User: The target is a bacterial type II toxin-antitoxin system PemK/MazF family toxin.

Target sequence: MSLFRFEQCQRRPVLIISNDDYNREFHDVVVCVLTSNQHKDSYSVALENDDLEIGVLPENSIVKAHKLFTIHQSKIIRKFSLVKDEYFEQVAAKIRNLIEQ

Starting nanobody, numbered sequentially like the target: DVQLVESGGGLVQAGGSLRLSCAASGFSISDDNMYWGRQAPGKGREWVSGILVDGNATAYASSVKGRFTISRDNAKNTLYLQMNNLKPEDTALYYCVKISTRRSSLWERGGIIPYWGQGTQVTVSS

Expert: Every structure and outcome here is a computed prediction, not a measurement.

User: Does a candidate with N to Q at position 33 and G to W at 111 bind more or less avidly than the starting reference?

Expert: Less avidly, by prediction. Binder N33 only grazes target R78 and F80, and binder G111 grazes K79. Larger side chains might crowd these spots, but the candidate has no reliable pose to confirm that.

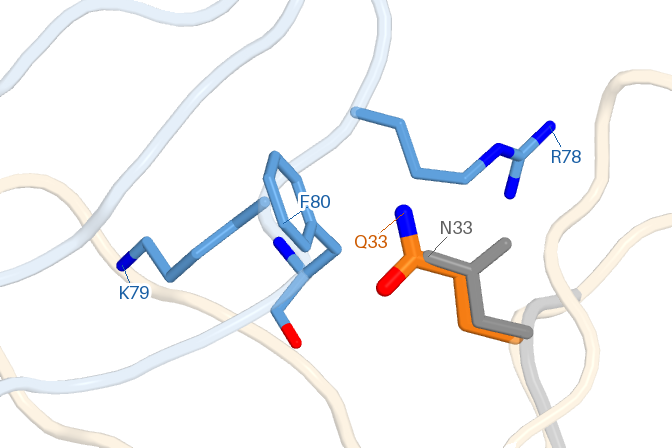
N to Q at 33, overlaid on the reference pose near target R78 and F80, with the old side chain gray, the new orange and target residues blue. These views use one predicted model apiece and draw its polar contacts as dashes; the text counts only contacts that most of the models share.

User: Do W to S at position 107 and I to Y at 112 improve binding?

Expert: No, predicted binding is worse. In CDR3, W107 packs against target N23 and Q73, and I112 against K79 and L82. Serine gives up a broad ring and tyrosine adds bulk, though the new contacts are uncertain.

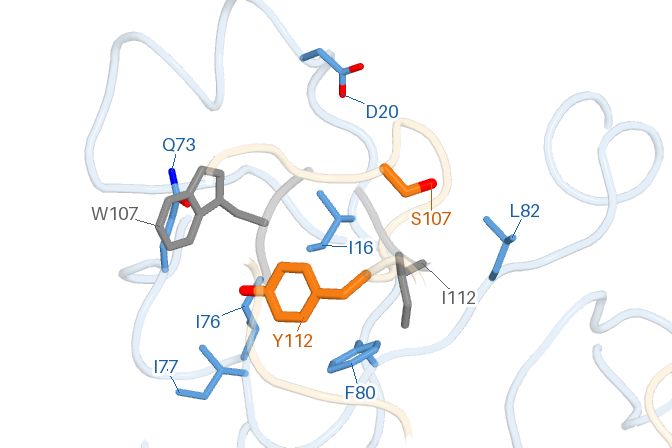
W to S at 107 and I to Y at 112, with target D20, Q73 and L82.

User: Do Y to F at position 35 and I to Q at 112 hurt?

Expert: Yes, they hurt predicted binding, and no dependable pose emerges. Phenylalanine lacks the hydroxyl that bonds binder Y35 to the target's F80 backbone, while glutamine makes a hydrophobic contact polar. Either could matter.

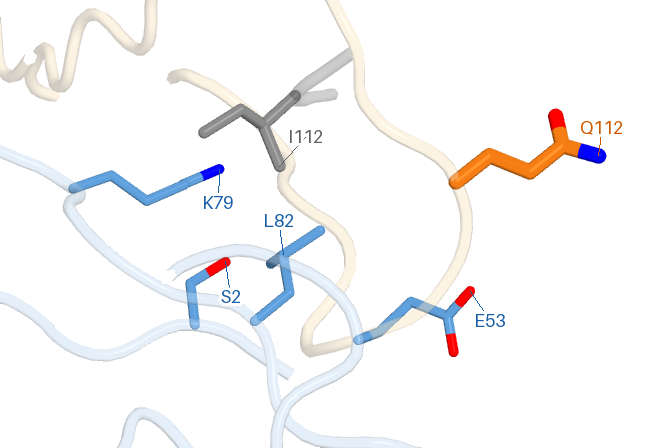
I to Q at 112, overlaid on the reference pose near target K79 and L82.

User: Characterise L to Q at position 52 with A to L at 59.

Expert: Impaired binding is predicted. In CDR2, L52 rests on target P58, and A59 on V56, L57 and P58. Added polarity or bulk may suit this nonpolar loop poorly, but the candidate's placement is unresolved.

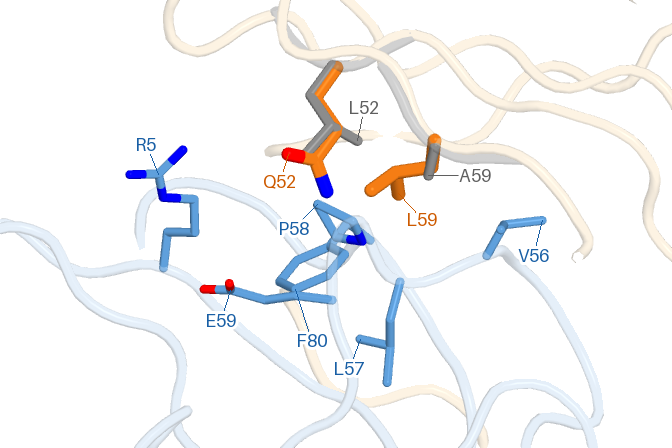
L to Q at 52 and A to L at 59, overlaid on the reference pose near target V56 and P58.

User: Is binding more or less avid with S to E at position 105 and W to H at 107?

Expert: Less avid, as modelled, without a trustworthy pose. Binder S105 bonds to target K79 through its backbone, which glutamate could also do. Histidine offers target N23 and Q73 less surface than tryptophan, a possible cause.

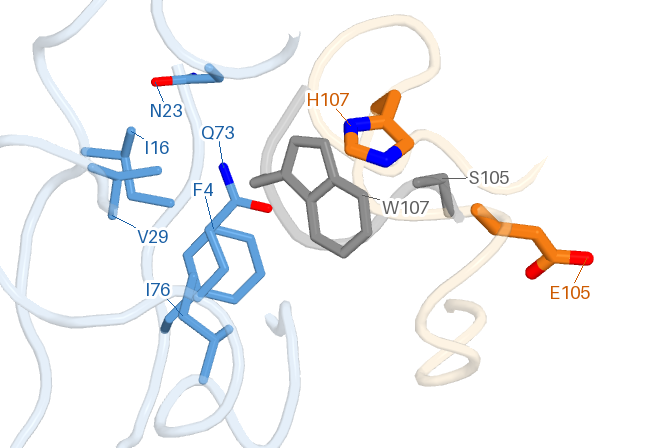
S to E at 105 and W to H at 107, overlaid on the reference pose near target N23 and Q73.

User: Do G to S at position 50 and E to G at 108 help?

Expert: No, expected binding falls. Binder G50 just brushes target V56, while E108 forms a salt bridge with target R24. Glycine removes that bridge and may loosen the loop, but the pose is too uncertain to assign blame.

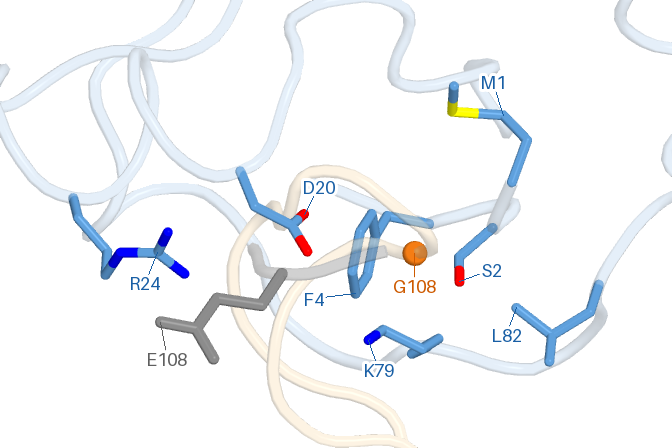
E to G at 108, overlaid on the reference pose near target D20, R24 and K79.

User: Is there harm in Y to L at position 35 with L to F at 106?

Expert: Yes, predicted binding suffers. Leucine cannot supply Y35's hydrogen bond to target F80, and binder L106, which lies against target F4 and K79, gets bulkier. Where the new side chains settle is unclear.

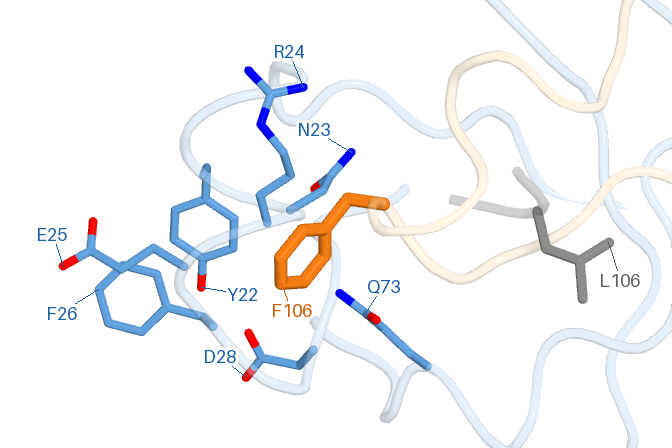
L to F at 106, overlaid on the reference pose near target N23, R24 and Q73.

User: Characterise L to F at position 106 with W to F at 107.

Expert: Binding is computed to weaken, with no settled pose. Both positions stay hydrophobic, so shape may matter where they meet target F4, K79, N23 and Q73.

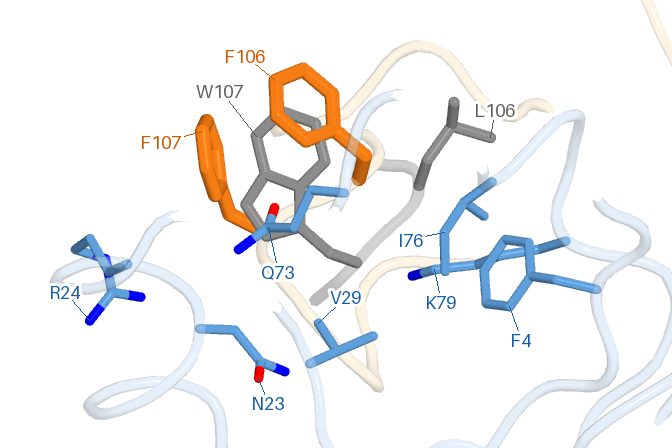
L to F at 106 and W to F at 107, with target F4, N23 and Q73.

User: More or less avid with V to I at position 53 and E to K at 108?

Expert: Less avid, in the prediction. Binder V53 touches target R78, and lysine at 108 cannot pair with target R24 as glutamate does. Lacking a credible pose, neither mutation can be singled out.

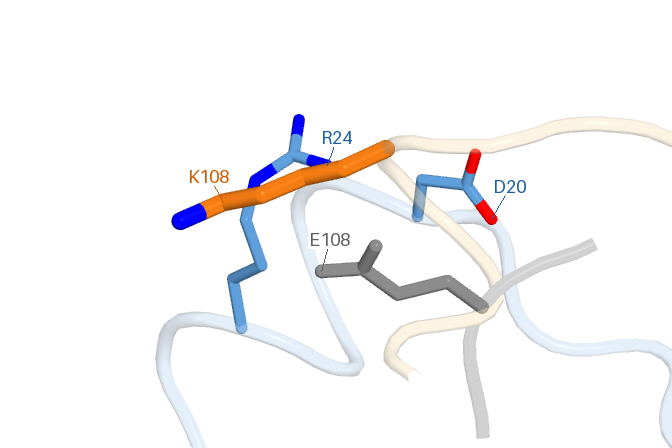
E to K at 108, overlaid on the reference pose near target D20 and R24.

User: Is binding better with W to G at position 107 and P to D at 114?

Expert: No, it is predicted to be worse. Glycine strips away the ring facing target N23 and Q73, and aspartate brings charge where proline meets target I54. Both are plausible costs, although the new arrangement is undetermined.

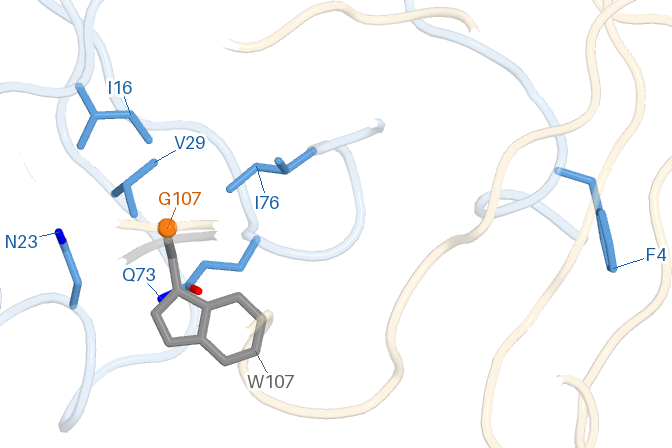
W to G at 107, with target N23, Q73 and I76.

User: Do G to L at position 110 and I to V at 112 hurt?

Expert: Yes, modelled binding drops, and the pose is unreliable. Binder G110 has no persistent target contact to lose. Valine shortens the side chain reaching target K79 and L82, which may contribute.

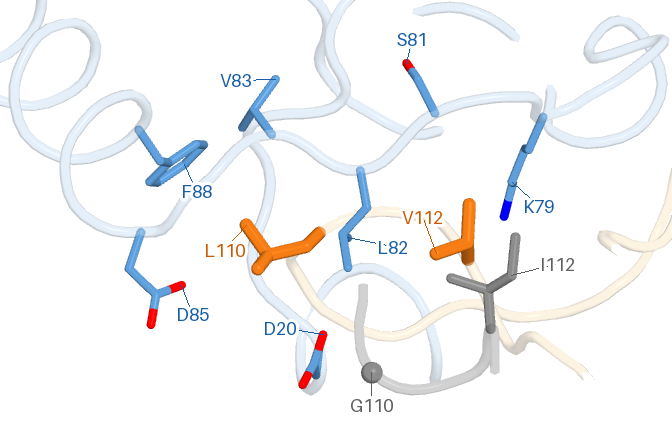
G to L at 110 and I to V at 112, with target K79, L82 and D85.

User: Characterise G to F at position 55 with I to L at 112.

Expert: Greatly improved binding is predicted, and this candidate becomes the reference. Binder G55 has no lasting contact, whereas F55 packs against target L3, P13 and F80, apparently covering a hydrophobic patch. Binder L112 keeps target K79 and L82 and adds I54 and S81. Binder D54 also gains a salt bridge to target R78. The mutations share the credit.

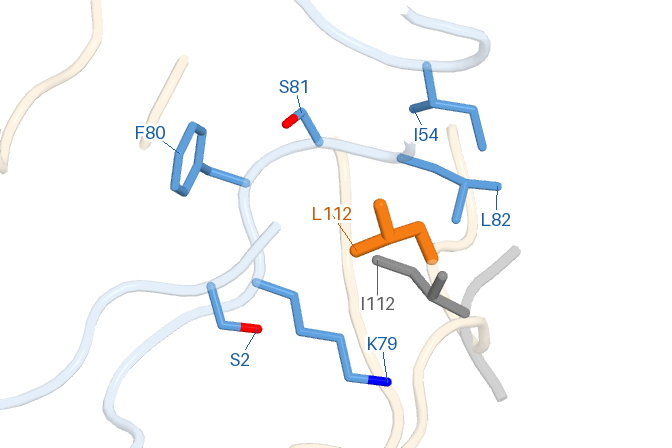
I to L at 112, with target I54, K79, S81 and L82.

User: More or less avid with E to K at position 108 and I to T at 113?

Expert: More avid, by prediction, so both carry forward. Binder K108 loses the salt bridge to target R24 but keeps its backbone bond to K79 and stays beside D20, whose negative charge may favor lysine. Binder W107 gains packing on D20 and R24. Position 113 makes no stable contact either way. Since lysine fared worse in the earlier pairing, context seems to matter.

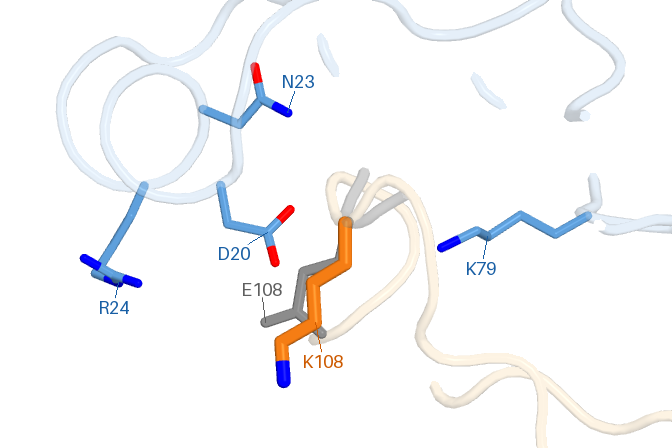
E to K at 108, with target D20, R24 and K79.

User: Do D to E at position 54 and W to H at 107 improve binding?

Expert: No, predicted binding is far worse. Binder E54 keeps the salt bridge to target R78 but loses R11 and the packing on L3. Binder H107 retains only R24, giving up D20, N23 and Q73. Length and ring size probably matter alongside charge.

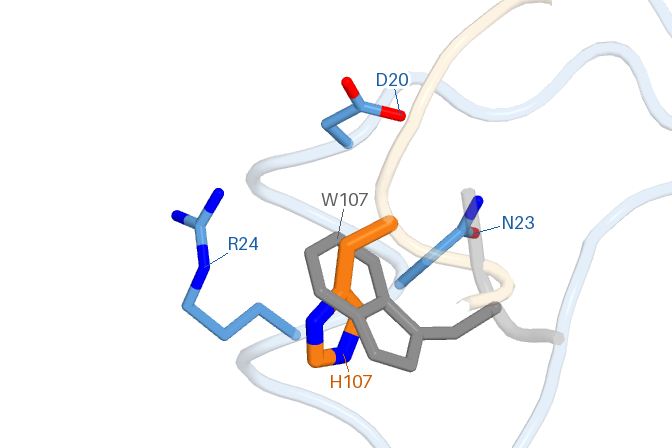
W to H at 107 near target D20, N23 and R24, with the old binder overlaid on the new pose.

User: Do Y to F at position 35 and F to P at 55 hurt?

Expert: Yes, they weaken expected binding. Binder F35 loses the hydrogen bond to target F80 and shifts from target V56 to G55. Proline at binder position 55 abandons the packing on target P13, P58 and F80.

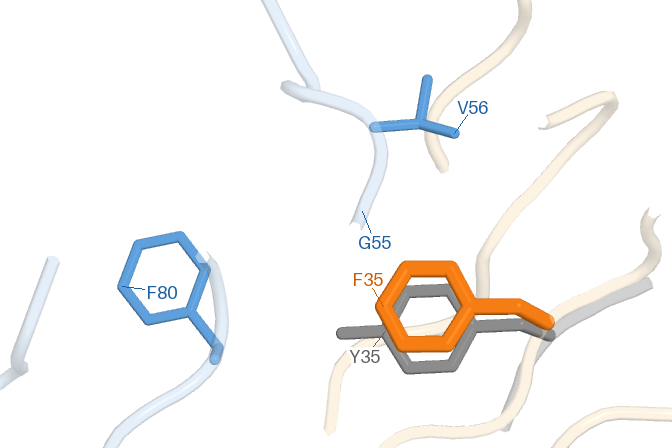
Y to F at 35, with target G55, V56 and F80.

User: Characterise S to Q at position 105 with G to R at 110.

Expert: Improved binding is predicted, making this the reference. Binder R110 forms salt bridges with target E53 and D85 and packs on L82, while binder G111 takes over the backbone bond from 110 to target K79. Binder Q105 keeps serine's backbone bond. Arginine reaching the acidic residues is the likelier cause, though it is not tested alone.

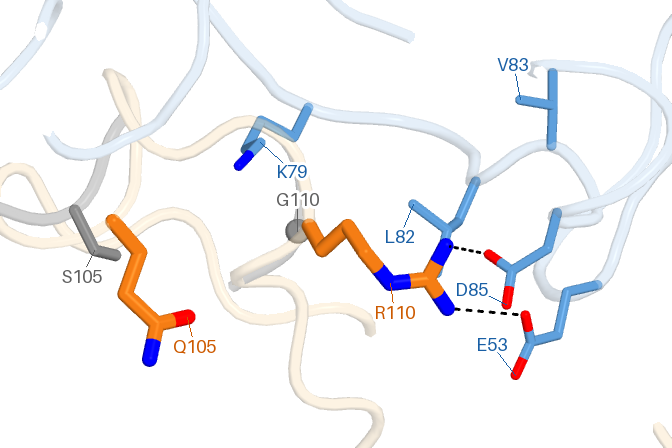
S to Q at 105 and G to R at 110, with target E53, K79 and D85.

User: More or less avid with L to F at position 52 and P to N at 114?

Expert: Less avid, as computed. Binder F52 adds target V56 and F80 to its P58 contact, but N114 scarcely reaches target I54. Losing proline's packing and rigidity may outweigh the extra contacts.

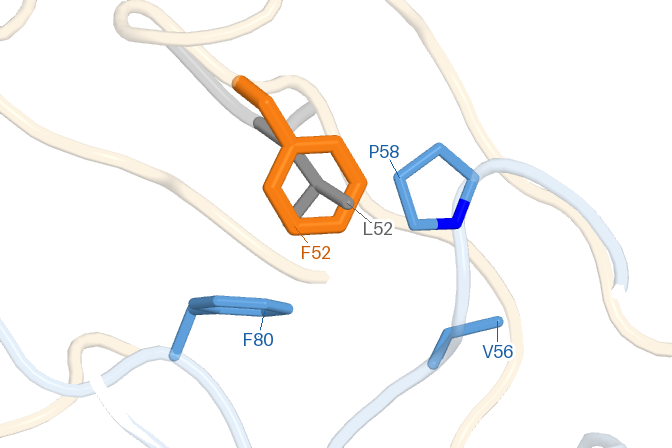
L to F at 52, with target V56, P58 and F80.

User: Do N to D at position 33 and Q to G at 105 help?

Expert: No, predicted binding declines. Binder D33 only skims target R78, K79 and F80, and neighboring binder D32 loses its salt bridge to R78. Binder G105 keeps the backbone bond to K79. The added acid may disturb the existing charge pairing.

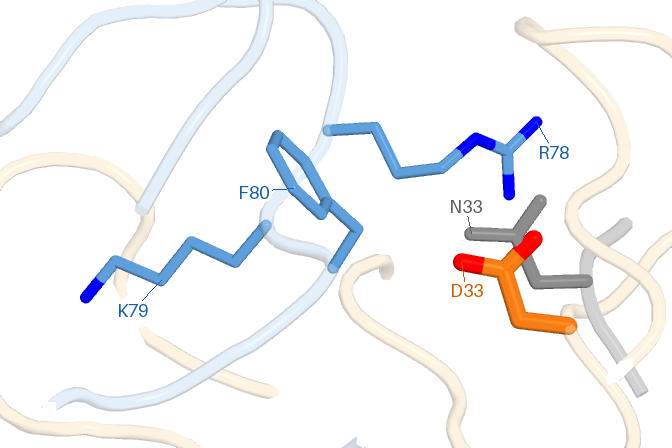
N to D at 33, with target R78, K79 and F80.

User: Do N to Q at position 33 and W to M at 107 hurt?

Expert: Yes, predicted binding is far worse. Binder Q33 now packs on target R78 and F80. Binder M107 keeps Q73 and the backbone bond to N23 and reaches I76, but loses packing on D20, N23 and R24. A flexible chain seems a poor substitute for the broad ring.

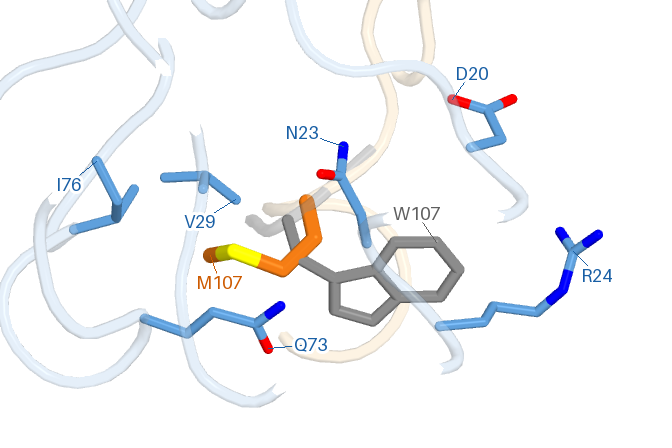
W to M at 107, with target D20, N23, R24 and Q73.

User: Which design is best overall, and what does this target want?

Expert: The best carries F55, Q105, K108, R110, L112 and T113. It has a confidently modelled interface and is predicted to bind far better than the start.

Its sequence: DVQLVESGGGLVQAGGSLRLSCAASGFSISDDNMYWGRQAPGKGREWVSGILVDFNATAYASSVKGRFTISRDNAKNTLYLQMNNLKPEDTALYYCVKISTRRSQLWKRRGLTPYWGQGTQVTVSS

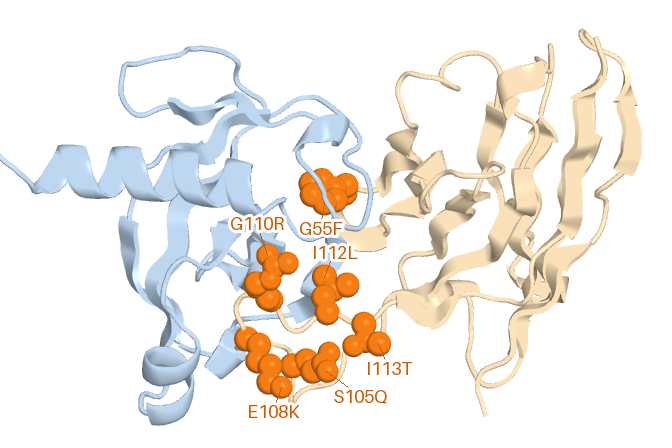
The final complex, with the target pale blue, the binder pale orange and mutated side chains as orange spheres.

The predictions favor hydrophobic side chains on the target's nonpolar surfaces: binder F55 on L3, P13 and F80, L52 and a small A59 by P58, and L112 and P114 on I54. They favor complementary charges, with binder D32 and D54 facing target R78, D54 also reaching R11, and R110 between E53 and D85. Binder Y35 supplies a hydroxyl to the target's F80 backbone, W107 spreads across D20, N23, R24 and Q73, and the CDR3 backbone bonds to K79.

They disfavor shrinking W107, removing Y35's hydroxyl, or putting polar residues at 112 or 114. Mutations always come in pairs here, so each single-position preference remains an inference.